# Interface mutations in a minibinder against an archaeal cytidyltransferase-like protein

The target is a cytidyltransferase-like domain-containing protein from Archaea, possibly one domain of it: MNEKGKILRDLRRSRVSLQPVSKVFPFSFKNVICGGTFDMLHEGHRFFLGKSITYAKENLTIGVTSDRYVSKFKKVKTQPYIVRAYNVRRFVRKRALFKNINIKIIQINDFLGPLKSDRRKYLLIVTPDMVEKVVAINLLRRRSSLPEVYAVFIPFLKNSTGKRFSSTRIRLLEKVGGAGGI

The starting binder has 73 residues: DDNEAFEKIIFLIADFIAKIRQYEDKDPIEELKKFREEIIEKMKKNKMSKEDAEELLMFLDYVENRAKEFKKQ

Computed backbone of the complex, before any changes:
Amino acid sequence: MNEKGKILRDLRRSRVSLQPVSKVFPFSFKNVICGGTFDMLHEGHRFFLGKSITYAKENLTIGVTSDRYVSKFKKVKTQPYIVRAYNVRRFVRKRALFKNINIKIIQINDFLGPLKSDRRKYLLIVTPDMVEKVVAINLLRRRSSLPEVYAVFIPFLKNSTGKRFSSTRIRLLEKVGGAGGI
Amino acid sequence: DDNEAFEKIIFLIADFIAKIRQYEDKDPIEELKKFREEIIEKMKKNKMSKEDAEELLMFLDYVENRAKEFKKQ
């Protein structure tokens, strides 16, 4: 299946509102947004960010959660925001070196980030666990008379044992002295 | 303001169910019931409009139905 066929299939799985979402999705989209914590950047994160770059025609906004957000909503220790954001910036600059798009990395303190008020139409890149959050985002955007987002669900990348890449697992392996690659 | 309270509650519901999806044996029904009770209490105390409460309750119904569908897989 070619990349265009994968994109169209992903769009059909979108659960973005109580109203019908367009069944036709362009190969790339003018304004793309994604977000995450990106703690201890691993292959799963790189796959997700790479797909986000692929979908972006002009603008890619990447929200990186603040340390305040992490302490409030995550129950695990993470790298400081400045480290997490630096690692993301370094990767995306390298991955998008020859793609003419504007990449903006922003700190976010909630799950909406700029989607709370930005009047542009966005393609939101998410993982499958985010379906209800996408619906919530579009309910909030409709209440504010903002265009609903389209969503593309990027599957979790799995290692050879069928398990997701995980910063928690990487930390555990480093503490035990096993520096196994994922 | 009223929109801020709506936003906070809908986010907490959405965040809760996203976390539970990572644990296959978790049943979210008791926690979803707590959210429902909180919304109804806020409406009764005039801390949330009837329209906002109804929309959040519809969202809760959506979330609950999806949780039931997920468990059948």

The site centres on a target helix whose nonpolar Val135, Ala136, Leu139 and Leu140 lie between charged Glu132 and Arg143. Target Phe73 and Phe111 offer further nonpolar surface. The binder covers this site with helices 1 and 3.

Every structure and effect reported here comes from computational prediction, not measurement. Each round is compared with the baseline, the best design so far.

## Round 1

Binder Asn3, hydrogen-bonded to target Arg143, mutates to Arg, and Ile10, resting on target Ala136, Leu139 and Leu140, to Val. Computed binding goes down, and both mutations are discarded. The variant cannot be placed reliably. Repulsion from Arg143 or reduced nonpolar contact could be responsible.

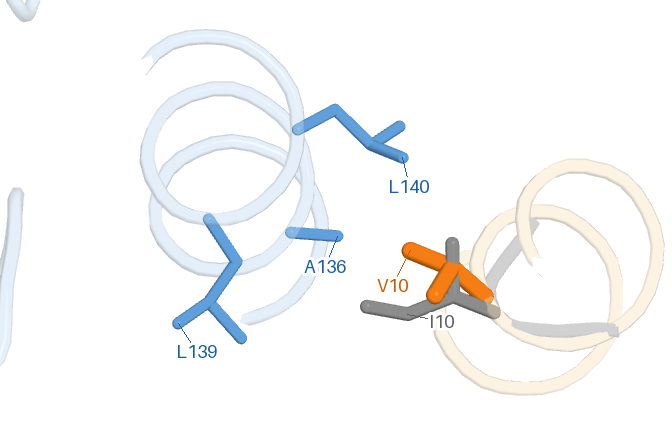
Ile10 to Val, overlaid on the earlier pose, with the old side chain gray, the new one orange and target Ala136, Leu139 and Leu140 blue. Each close-up shows one of several predicted models, with close polar atoms joined by dashes; the text goes by what most predictions agree on, which may be fewer bonds.

## Round 2

The binder mutations are Tyr23 to His, in a loop without lasting target contact, and Tyr62 to Leu, on helix 3 against target Val135. Computed binding goes up sharply, and both enter the baseline.

His23 remains uninvolved, while Leu62 touches target Asp10, Ser14, Glu132 and Val135. The binder shifts, bringing Phe11 and Ala14 into new contacts with the target loop from Asp110 to Leu112, and giving up contacts with target Lys133 and the salt bridge from Glu55 to target Arg143. The smaller leucine may allow this reseating, although neither mutation is tested alone.

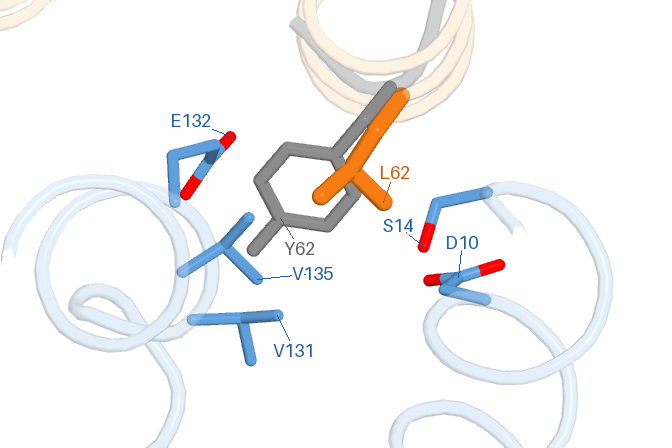
Tyr62 to Leu near target Asp10, Ser14, Glu132 and Val135, with the old binder overlaid on the new pose.

## Round 3

Binder Glu7, lying against target Leu140, changes to Pro, while Glu55, which touches target Leu139 and forms a salt bridge with Arg142, changes to Val. Computed binding goes down steeply, so the baseline stands.

Both nonpolar contacts survive, but the bridge disappears and the binder moves, losing links to target Lys72 and Phe73 and a hydrogen bond to Arg143. Proline may distort helix 1, and the missing charge pair may add to the cost.

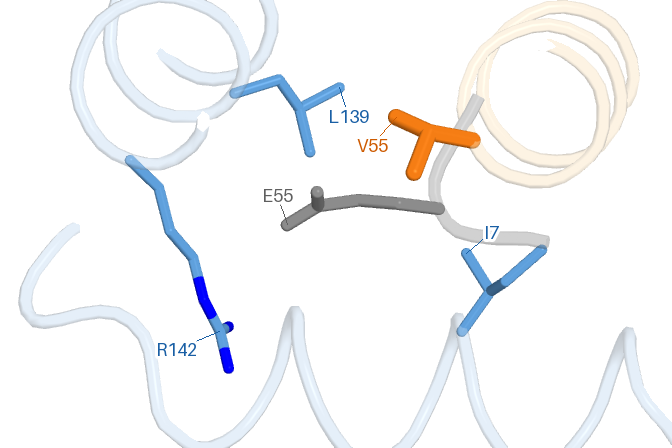
Glu55 to Val beside target Ile7, Leu139 and Arg142.

## Round 4

Binder Ile10, on helix 1 against target Ala136 and Leu140, mutates to Tyr. Computed binding goes down by a wide margin, and isoleucine stays. No dependable pose emerges, but a rigid ring with a polar tip plausibly fits this nonpolar space poorly.

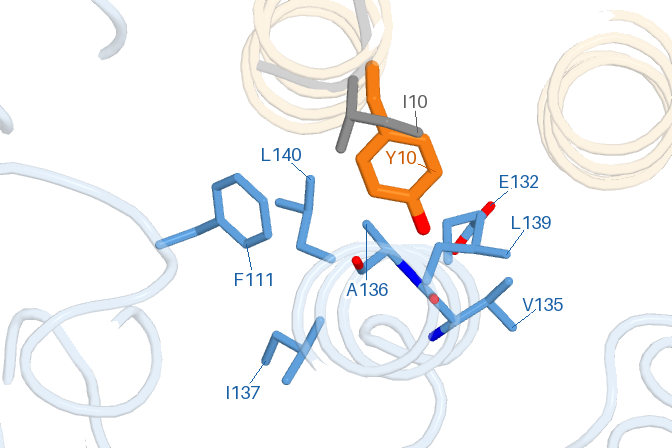
Ile10 to Tyr, overlaid on the earlier pose, among target Phe111, Ala136, Leu139 and Leu140.

## Round 5

On helix 3, binder Glu55 changes to Arg, replacing the partner of target Leu139 and Arg142. Computed binding goes down, and the mutation is dropped. Arg55 still touches Leu139 but puts a positive charge beside Arg142, probably turning attraction into repulsion.

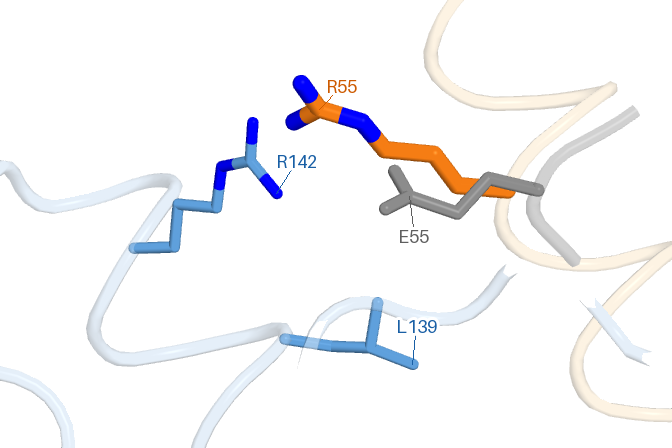
Glu55 to Arg beside target Leu139 and Arg142.

## Round 6

Binder Met58, which leans from helix 3 onto target Arg15, mutates to Arg. Computed binding goes up, making this the baseline. Arg58 keeps the contact and adds a hydrogen bond to the Arg15 backbone, yet also brings like charges together. These mixed contacts do not clearly explain the gain.

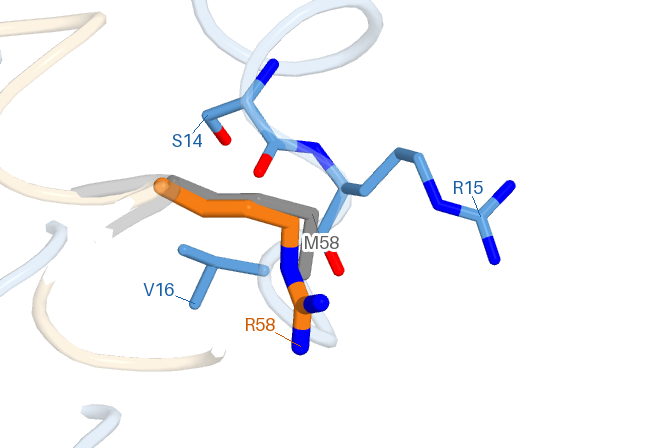
Met58 to Arg beside target Ser14, Arg15 and Val16.

## Round 7

Ile17 to Val shortens a side chain on binder helix 1 that touches target Glu132. Computed binding holds steady, and the baseline keeps isoleucine. Valine still reaches Glu132, although binder Val63 no longer does, so the extra carbon appears dispensable.

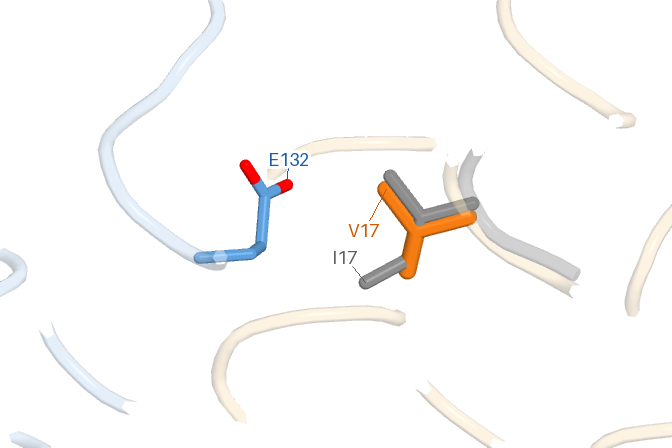
Ile17 to Val beside target Glu132.

## Round 8

Binder Ala14, facing target Phe111 from helix 1, changes to Val. Computed binding goes up, and valine is carried forward.

Val14 meets target Lys133 as well as Phe111. Binder Phe6 and Phe11 gain contact with target Leu140, and Glu7 pairs with target Lys116. The larger side chain probably fills spare room and helps seat the helix.

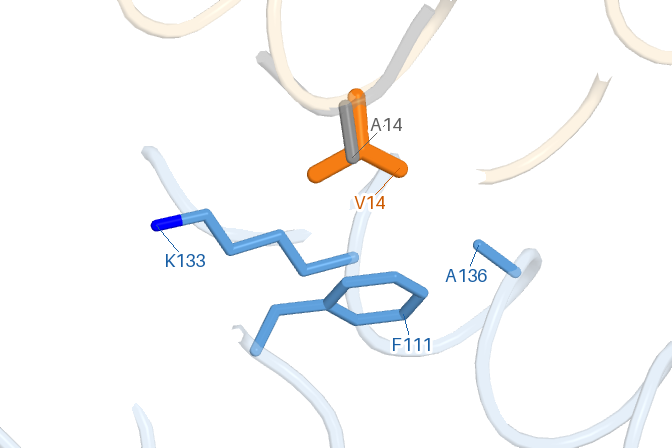
Ala14 to Val among target Phe111, Lys133 and Ala136.

## Round 9

Binder Glu7, salt-bridged to target Lys116 and touching Leu140, mutates to Ala. Computed binding is essentially unchanged, and Glu7 stays. Alanine loses the bridge and only grazes Leu140, while binder Arg58 settles against target Arg15. The bridge seems to add little, suggesting that round 3 suffers from something other than the loss of this glutamate.

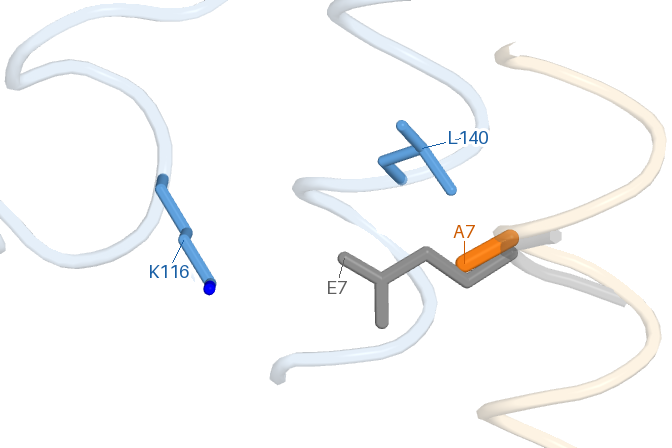
Glu7 to Ala beside target Lys116 and Leu140.

## Round 10

Binder Gln22, on helix 1 against target Phe73 and Lys74, changes to Asn, and Arg58, near target Arg15, to Ala. With computed binding about level, neither is kept.

Asn22 only brushes its neighbours, and Ala58 has no persistent partner. Unless the mutations offset each other, arginine is unnecessary here, and round 6 may owe more to removing methionine.

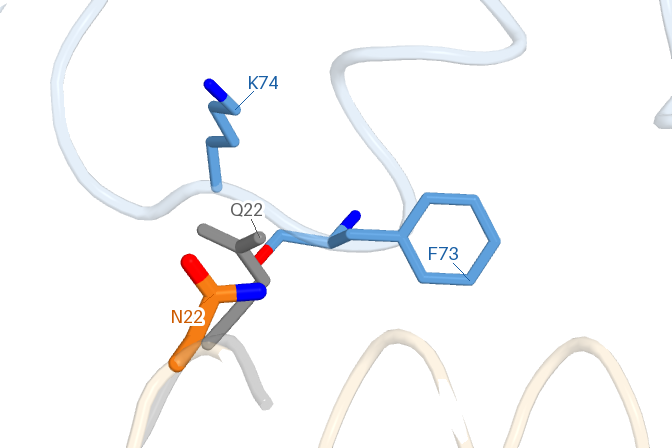
Gln22 to Asn beside target Phe73 and Lys74.

## Round 11

Binder Ile10, still against target Ala136 and Leu140, mutates to Met. Computed binding hardly moves, leaving the baseline in place. Met10 additionally reaches target Leu139, but binder Phe59 loses that residue and Phe11 loses Leu140. A flexible nonpolar chain apparently fits where tyrosine does not, though it merely redistributes contacts.

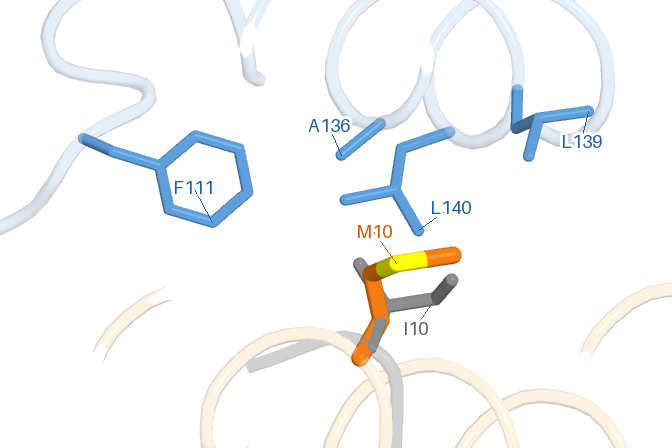
Ile10 to Met among target Phe111, Ala136, Leu139 and Leu140.

## Round 12

Early in helix 1, binder Asn3, hydrogen-bonded to target Arg143, changes to Asp. Computed binding is much the same, so asparagine remains. Asp3 forms a salt bridge with Arg143, suggesting that either polar interaction serves.

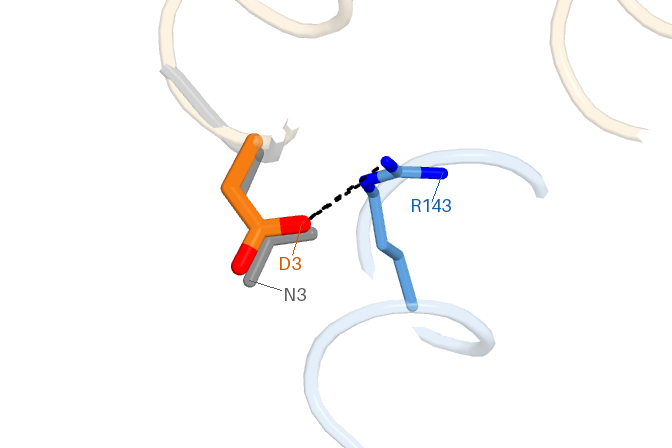
Asn3 to Asp beside target Arg143.

## Round 13

Asp52 to Glu lengthens the acid on binder helix 3 that pairs with target Arg143. No clear change in computed binding follows, and Asp52 is retained. Glutamate preserves the bridge and lies against Arg143, while binder Ile10 gains target Leu139. Either length seems able to deliver the charge.

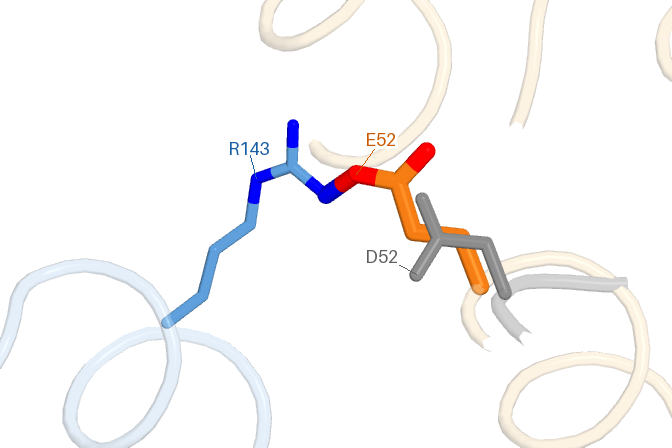
Asp52 to Glu beside target Arg143.

## Round 14

Binder Glu24, a loop residue salt-bridged to target Lys75, mutates to Asp, and Arg58, close to target Arg15, to Leu. Computed binding stays about level, and neither is adopted. Asp24 falls out of regular contact, while Leu58 rests on Arg15 without repulsion. The effects may be small or may cancel.

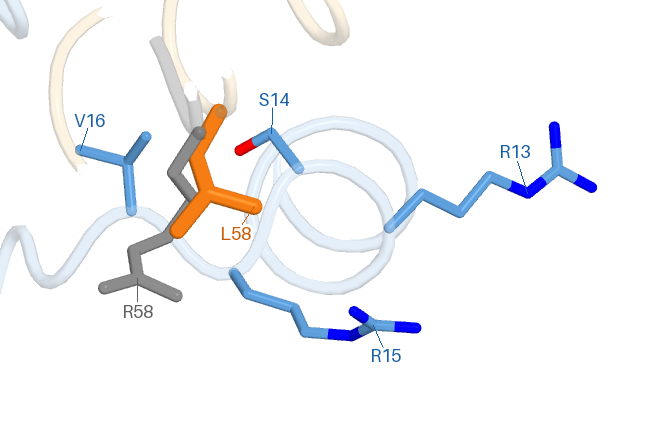
Arg58 to Leu near target Arg13, Ser14, Arg15 and Val16.

## Round 15

Binder Ile17, touching target Glu132, changes to Val, and Glu24, paired with target Lys75, to Leu. Computed binding goes up, and both are kept.

Val17 maintains its contact, and Leu24 lies against target Phe73 and Lys75. Binder Arg21 loses a hydrogen bond to the target Asp129 backbone, Gln22 leaves target Lys74, and Arg58 no longer sits near the charge of target Arg15. Because Val17 alone is neutral on an earlier baseline, Leu24 is the likelier cause, perhaps by covering the aromatic ring and the lysine's hydrocarbon stem.

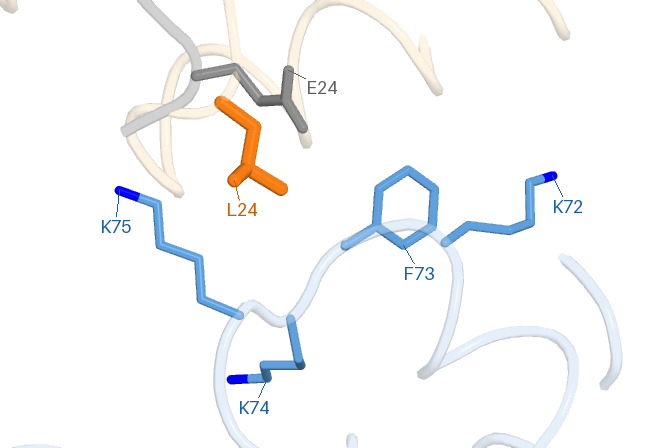
Glu24 to Leu beside target Lys72, Phe73, Lys74 and Lys75.

## What the target wants from a binder

The best design comes from round 15 and carries Ala14 to Val, Ile17 to Val, Tyr23 to His, Glu24 to Leu, Met58 to Arg and Tyr62 to Leu: DDNEAFEKIIFLIVDFVAKIRQHLDKDPIEELKKFREEIIEKMKKNKMSKEDAEELLRFLDLVENRAKEFKKQ

Its interface is confidently modelled, and its computed binding is far above that of the starting design.

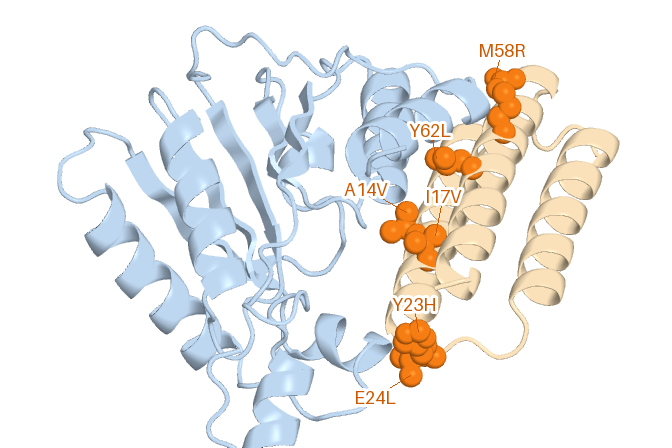
The final complex, with the target pale blue, the binder pale orange and the mutated side chains as orange spheres.

The predictions favor a nonpolar core in which binder Phe6, Ile10, Phe11, Val14, Phe59 and Leu62 cover target Phe111 and the helix face from Val135 to Leu140. Position 10 accepts isoleucine or methionine, and position 14 prefers valine to alanine. Leucine appears to suit positions 24 and 62, although each arrives alongside another mutation.

Around this core, the favored design pairs binder Glu55 with target Arg142, Asp52 with target Arg143, and Arg21 and Arg66 with target Glu132, though those two binder arginines are untested. Binder positions 3, 7, 17, 52 and 58 tolerate some variation. The predictions argue against tyrosine at 10 and a positive charge at 55. Less certainly, since they are tried only in pairs, they also disfavor arginine at 3, proline at 7 and valine at 10 or 55.